Student: The target is a DUF3786 domain-containing protein from Eubacteriales, possibly just one domain of it.

Target sequence: MAKEITSNYEMACLKWKEVFKNMDKEELMKELPELKVEGEYLVIYHFGRKFGVHMENGEIIAMEDDLPISVSEKFNIYLLFHYIKPNSKIKGEWVTFEKLKNTSQFKPAFVKSVLEPFAKAFAGHMDKLEEACEKIGGKRIKASDMGYELKAFECIPVQFLFWDEDEEFESRASMLFDISCTDFIHEESIVTIASVGVERLIQVAGLNKSENTFDMR

Starting minibinder: MEEEEIVASVFNGLAFFIVYRNKDGSYTIKASSLMEEFYLDMGFTPEEIKEIGKKLYEEEKKR

The predicted pose of the binder on its target:
């Protein structure tokens, strides 16, 4: 019998929930000062979506909406908590994905699974991209036709850069990361973070998502 | 070992597989180290993990 990938990733989330339950929450909050306590939850925002992580049982809830929570969103949160290195700080040095530590082998997948779907989804829809970026709390930057700095997490800002199509050229996208992001989370998770960012923008914009991977939502 | 050159990477939203071309012209498909760890923890055998990678790579080639 073939195991379904989505259901097996939900089982992996049970592992990470157990890892979180055994963590020192006070020490975690010192390393991630963005975490705030509301009732029994540690609160964290992921691309403008408010999540609560229950301090006793590790359950993740969406605190301000009733949209489904993807496995990718849960993984990004649990893995941020697990992989953060002591005394990590944003450095303010923006680099392309392949210049991050130990990422070059993942570059082709990043292009095909993140950048190309981003460019395709928003081709001819630059106004919707702008609206979606503003709705999730992004800050406009002077780069590309449409550039925004979005907070995957407060500690992991990402620059989403977009060039719209015209009569000669197809749309194109790029992303820049603060070089410190691999001090906060595993380098493989950067692709999952970027993918969640694109899917959030598509969802908020009310557009159709790419069909280049199986649907995790 | 005969693994030489990375020729592709496949990402399905969470999992990475890397495709290597061996010196003899055959291909090896491996989950990334993080994803291999997750699959093994979920009870997949190494052969099942390899088969997942083959399916994802075949679907990627159709695009």
């Amino acid at each position: 019998m073939a195991k379904e990938i989505t259901s097996n990733y939900e089982m992996a989330c049970l592992k990470w929930k157990e890892v979180f339950k055994n963590m020192d929450k006070e020490e975690l909050m010192k390393e991630l000062p963005e975490l705030k306590v509301e009732g029994e939850y540690l609160v964290i925002y992921h691309f403008g979506r408010k999540f609560g992580v229950h301090m006793e049982n590790g359950e993740i809830i969406a605190m301000e909406d009733d949209l489904p929570i993807s496995v990718s969103e849960k993984f990004n949160i649990y893995l941020l908590f697990h992989y953060i290195k002591p005394n990590s700080k944003i450095k303010g040095e923006w680099v392309t994905f392949e210049k991050l530590k130990n990422t070059s082998q993942f570059k082709p997948a990043f292009v095909k699974s993140v950048l190309e779907p981003f460019a395709k989804a928003f081709a001819g829809h630059m106004d919707k991209l702008e609206e979606a970026c503003e709705k999730i709390g992004g800050k406009r930057i002077k780069a590309s036709d449409m550039g925004y700095e979005l907070k995957a997490f407060e500690c992991i800002p990402v620059q989403f850069l977009f060039w719209d199509e015209d009569e000669e050229f197809e749309s194109r996208a790029s992303m820049l990361f603060d070089i410190s992001c691999t001090d906060f989370i595993h380098e493989e998770s950067i692709v999952t973070i970027a993918s969640v960012g694109v899917e959030r923008l598509i969802q908020v914009a009310g557009l159709n998502k790419s069909e280049n991977t199986f649907d995790m939502r | 070992m005969e693994e030489e050159e990375i020729v592709a990477s496949v990402f399905n939203g969470l999992a990475f597989f890397i495709v290597y071309r061996n010196k003899d012209g055959s291909y090896t498909i491996k989950a990334s180290s993080l994803m291999e760890e997750f699959y093994l923890d979920m009870g997949f055998t190494p052969e099942e993990i390899k088969e997942i990678g083959k399916k994802l790579y075949e679907e990627e080639k159709k695009r």

Tutor: Every structure and outcome here comes from computational prediction, not measurement.

Student: What do N12D, F16L and Y39F do to the starting binder?

Tutor: They are predicted to stabilize the complex, making this the running best. Loop residue 12, once only grazing the target, now hydrogen-bonds to target Y9. On the second strand, L16 keeps phenylalanine's contacts with target F106, E188 and V191 but not A109. In the first helix, F39 still rests on target Y9, without tyrosine's hydrogen bond. That partner may suit aspartate better, though no edit is isolated.

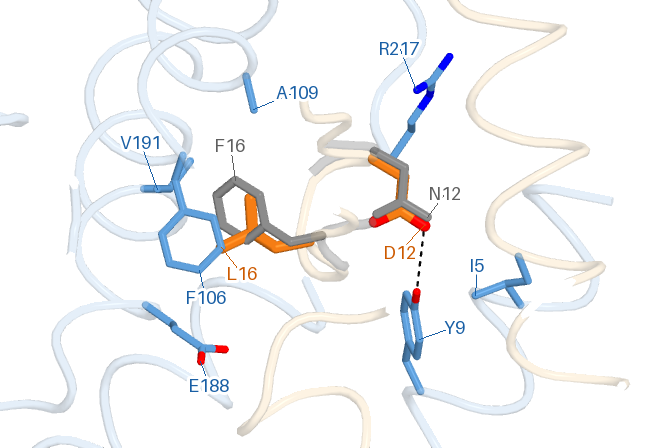
F16L and N12D near target Y9, F106 and V191, with old side chains gray, new ones orange and target residues blue. Each close-up shows one of several predicted models, with close polar atoms joined by dashes; the discussion ignores those that don't recur across predictions.

Student: What about I6N, S9M and L14M?

Tutor: A large predicted loss. On the first strand, N6 largely lets go of target Q105, and M9 lacks serine's hydrogen bonds to the backbone of target Q105 and A109. Although M14 reaches more of the target, the binder's backbone bonds from F11 to target S113 and from G13 to target S72 vanish. The strand and following loop seem to be unseated.

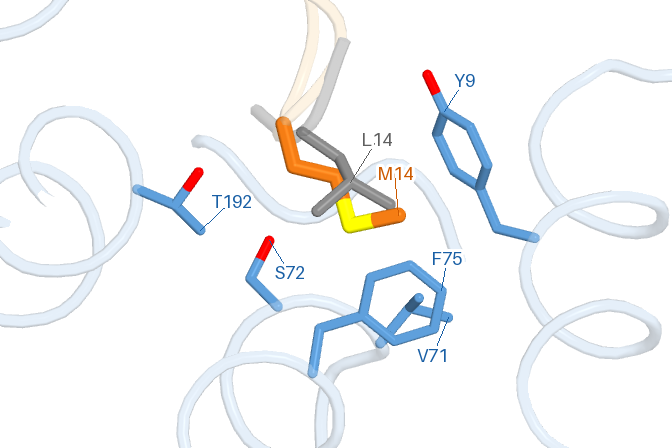
L14M beside target Y9, V71, F75 and T192.

Student: And D12G, A15D and L16V?

Tutor: The predicted effect is strongly negative, and no reliable binding arrangement emerges. Glycine cannot make D12's side-chain bond to target Y9, D15 puts a charge near that ring, and valine may be too short to reach target F106 and V191. Any of these could contribute.

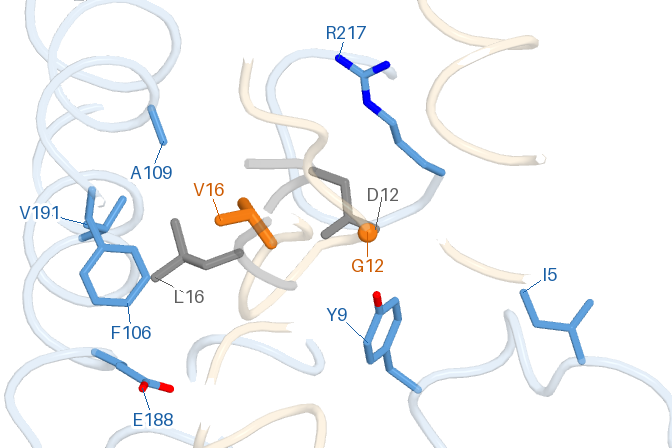
L16V and D12G with target Y9, F106 and V191.

Student: How does the candidate with V10L, L16Y and S33P fare?

Tutor: It is predicted to destabilize the complex severely, leaving its placement uncertain. Binder S33 bonds to target E188 through its backbone at the start of the first helix, and proline has no amide hydrogen to donate. Tyrosine may also crowd the site L16 fills. V10 only brushes target A109, so that edit's role is unclear.

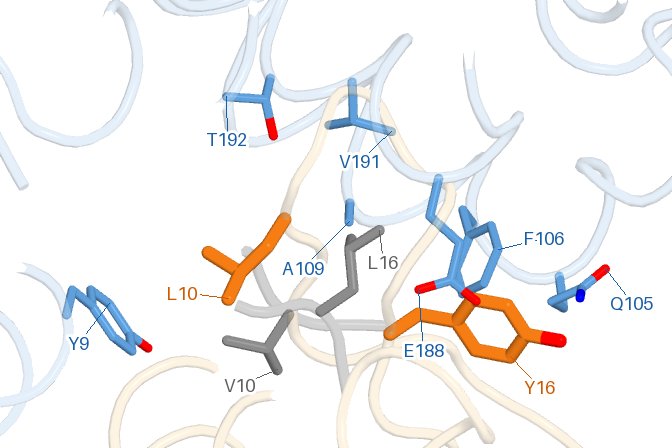
L16Y and V10L laid onto the earlier design's pose, near target F106, A109 and V191.

Student: What follows from L34Y and I52M?

Tutor: A predicted loss. Y34, in the first helix, adds target L79 to leucine's contacts with Y83, H186 and E188, but loses the backbone bond to E188. In the second helix, M52 keeps target I5 and drops target M1. Binder F11's bond to target S113 also goes, so the bulkier ring may shift the binder.

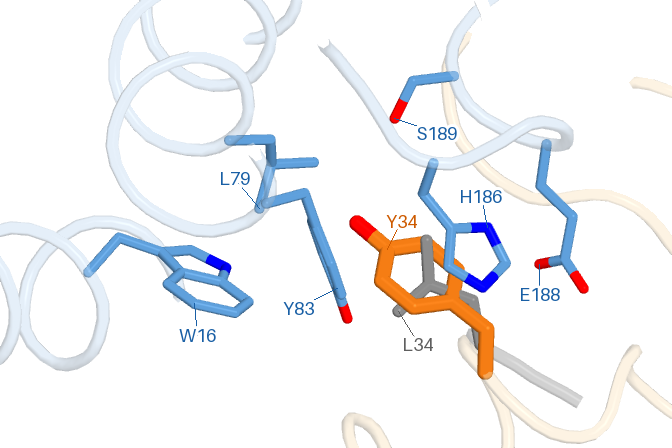
L34Y among target L79, Y83, H186 and E188.

Student: Suppose we take S9N, L14P and L16F?

Tutor: The predicted effect is negative, by a wide margin. N9 preserves serine's hydrogen bonds, and F16 restores a residue the starting design accommodates. Suspicion therefore falls on P14: it still touches target Y9 and F75, but its rigid ring may distort the loop. Binder F11 and G13 again lose their backbone bonds.

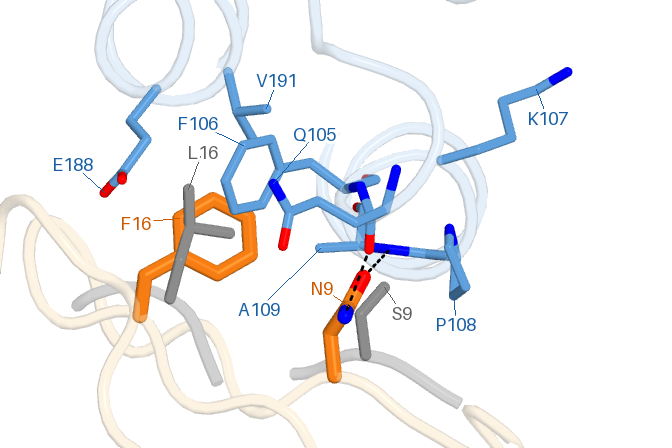
S9N and L16F near target Q105, F106, A109 and V191.

Student: What happens with F39W, D41E and K55M?

Tutor: They are predicted to destabilize the complex. W39 still meets target Y9, and M55 still meets target M1. E41, in the first helix, keeps the salt bridge to target K15 but no longer lies snugly against it. Binder M42 moves from target N8 to M11, and binder S9 loses its bond to target Q105. The larger side chains may nudge the helix aside.

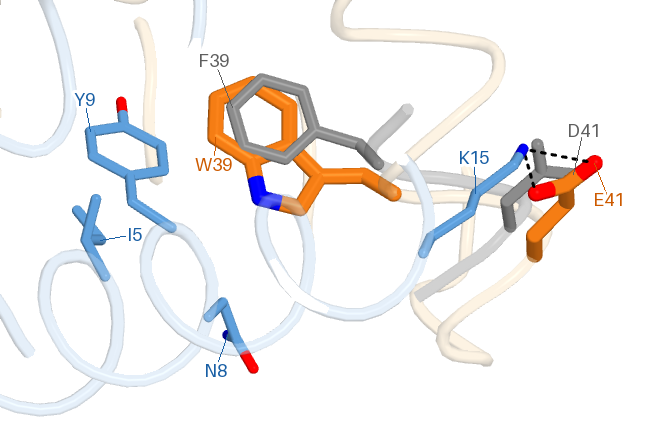
F39W and D41E beside target N8, Y9 and K15.

Student: And the neighbouring edits A8V and S9I?

Tutor: These bring a large predicted loss, with no dependable placement on the target. Binder A8 sits at the edge of target P108, and S9 lies against P108 and A109. Branched, nonpolar side chains may not fit there, and isoleucine cannot replace serine's hydrogen bonding.

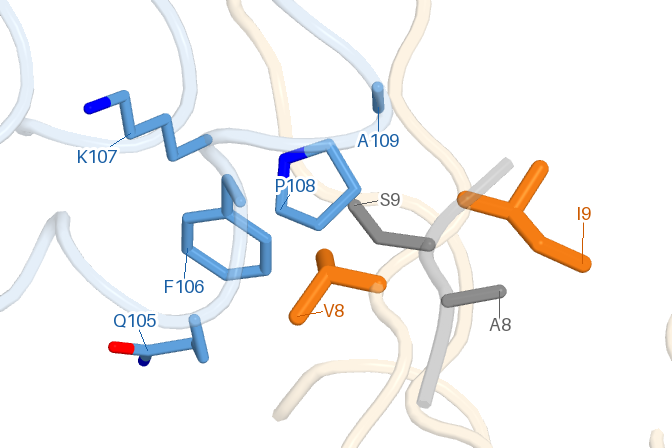
S9I and A8V laid onto the earlier design's pose, near target Q105, P108 and A109.

Student: What do S32P and F38I do?

Tutor: The predicted effect is positive, and this becomes the running best. P32 gives up serine's hydrogen bond to target E188 but stays against it and F106. Binder S33 and M35 gain bonds to E188, so proline may hold the start of the helix in a useful shape. Within that helix, I38 keeps target F75 and trades W16 and L79 for Y9. Binder D12's bond to target Y9 disappears, so it seems dispensable. Neither edit can take sole credit.

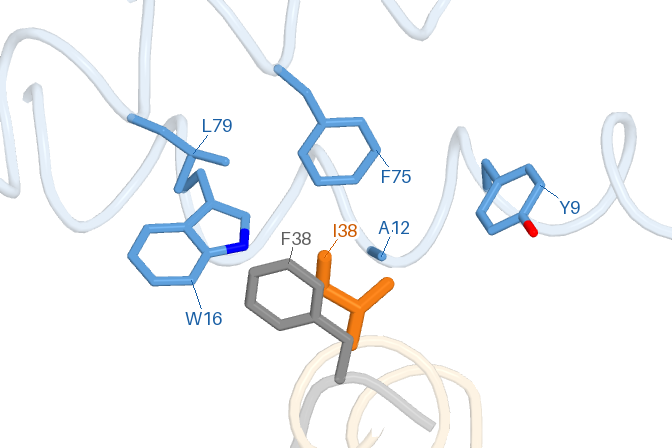
F38I among target Y9, W16, F75 and L79.

Student: How about I18V, I29V and K61L?

Tutor: A predicted gain, carried forward as the running best. V18, on the second strand, touches target Q105 and F106 just as isoleucine does. Positions 29 and 61 have no persistent target contact before or after. Binder K55 regains a contact with target M1, but the contacts do little to explain the gain.

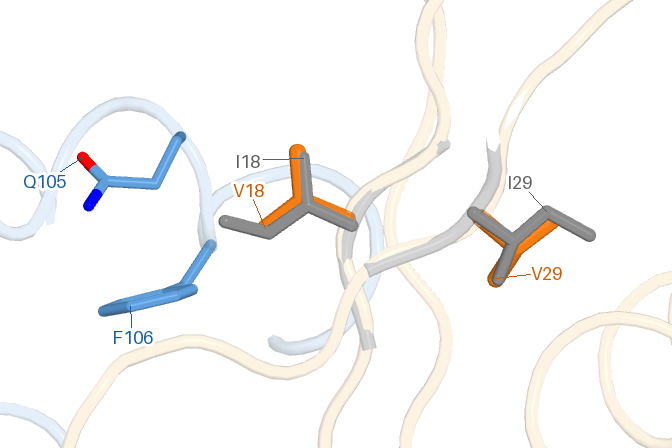
I18V and I29V, with target Q105 and F106.

Student: What comes of V7I, E36N and P46E?

Tutor: The predicted effect is neutral, so the running best stands. These positions, in the first strand and the two helices, do not consistently touch the target with either residue.

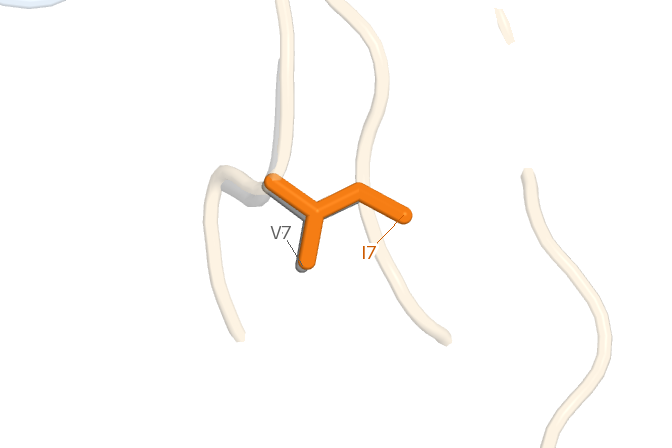
V7I, with no target residue close enough to draw.

Student: And E4D with K50E?

Tutor: Predicted stability is essentially unchanged, and they are not kept. Position 4, near the binder's N-terminus, and position 50, in the second helix, stay off the interface. Binder M35 and K55 lose touch with target Y9 and M1 at no evident cost.

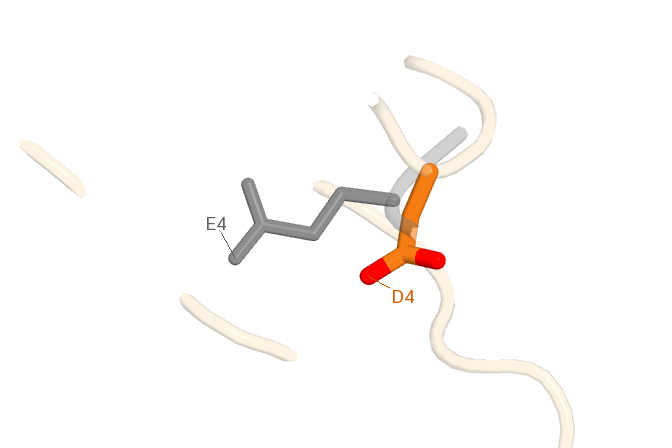
E4D, with no target residue near enough to show.

Student: What about P32R and E60D?

Tutor: Their predicted effect is negative. R32 keeps target F106 but leaves E188, despite their opposite charges. D60, in the second helix, retains the salt bridge to target K112 and adds a backbone bond. Binder D12 and L14 gain bonds too, but F11 loses its bond to target S113 and I38 leaves target Y9. A long, flexible arginine may seat the helix less well than proline or serine, though E60D could share the blame.

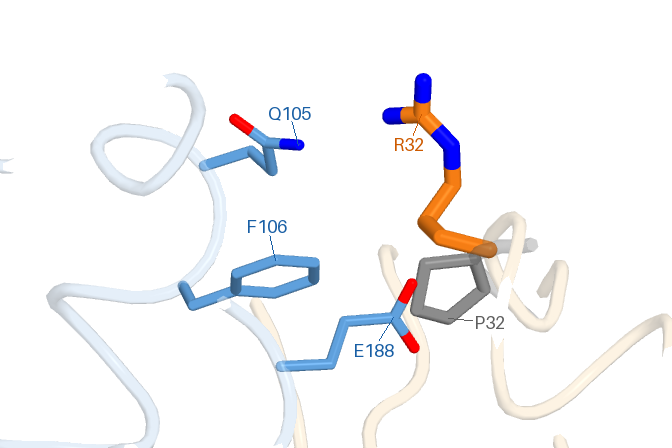
P32R beside target Q105, F106 and E188.

Student: What if E4D, V7I and P46E are combined?

Tutor: There is no appreciable predicted gain or loss. None of these residues engages the target steadily, before or after.

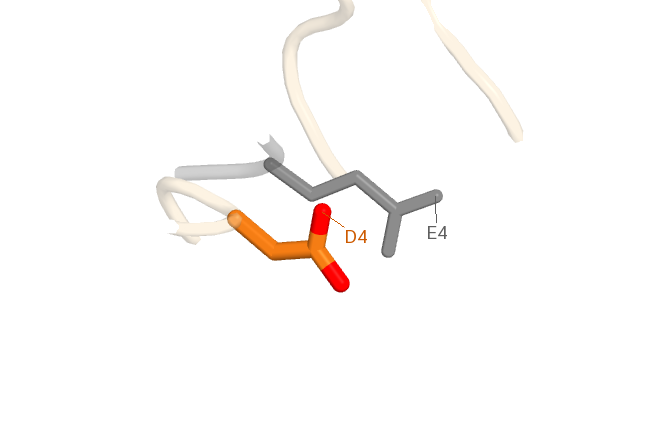
E4D, with no target residue within drawing range.

Student: And E4D, P46E and K50E?

Tutor: Again the predicted effect is neutral. Extra negative charge on the second helix, at positions clear of the target, appears to matter little.

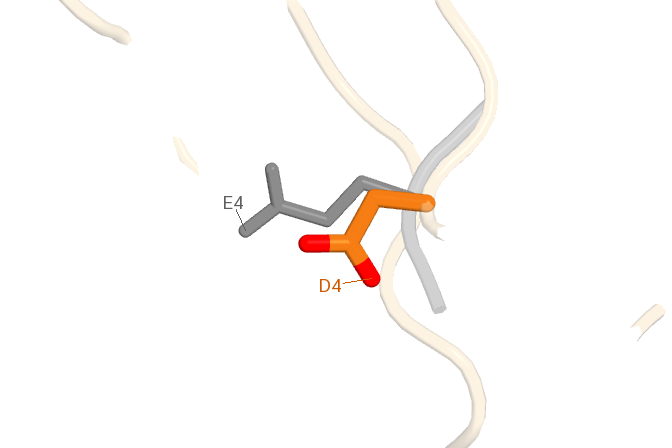
E4D, shown without target residues because none is close.

Student: Which design comes out best overall?

Tutor: The one carrying N12D, F16L, I18V, I29V, S32P, F38I, Y39F and K61L, a large predicted gain over the start, with a confidently modelled interface.

Final sequence: MEEEEIVASVFDGLALFVVYRNKDGSYTVKAPSLMEEIFLDMGFTPEEIKEIGKKLYEEELKR

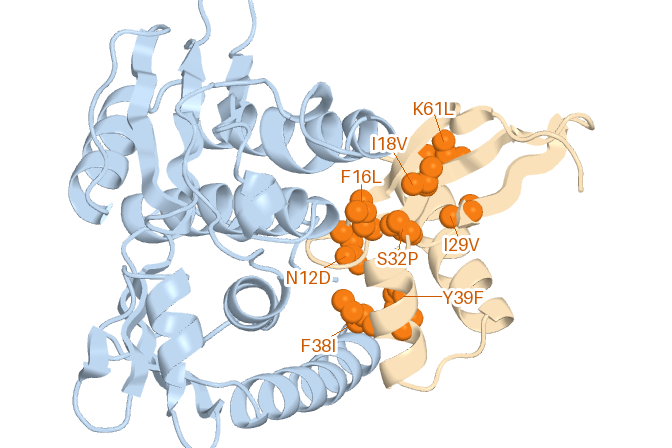
The final complex, with the target pale blue, the binder pale orange and side chains that differ from the start as orange spheres.

Student: So what does this target want from a binder?

Tutor: The predictions favor a well-seated first strand and loop: small, polar S9 bonding to the backbone of target Q105 and A109, F11 against target V191 and T192, and backbone bonds from F11 and G13 to target S113 and S72. Every candidate seen to lose the F11 bond fares worse.

They also favor moderately sized nonpolar side chains: binder L14 and I38 against target Y9 and F75, L16 and V18 against target F106, and M42 against target N8, Y9 and A12. Binder P32 leads into a helix whose S33, L34 and M35 offer backbone bonds to target E188, while acidic D41 and E60 pair with target K15 and K112.

The edits to avoid, though each is judged only in combination, are large nonpolar residues at binder position 9, proline at 14 or 33, valine or tyrosine at 16, arginine at 32, and bulkier rings at 34 or 39. Binder positions 4, 7, 36, 46 and 50 appear tolerant, with little predicted gain to offer.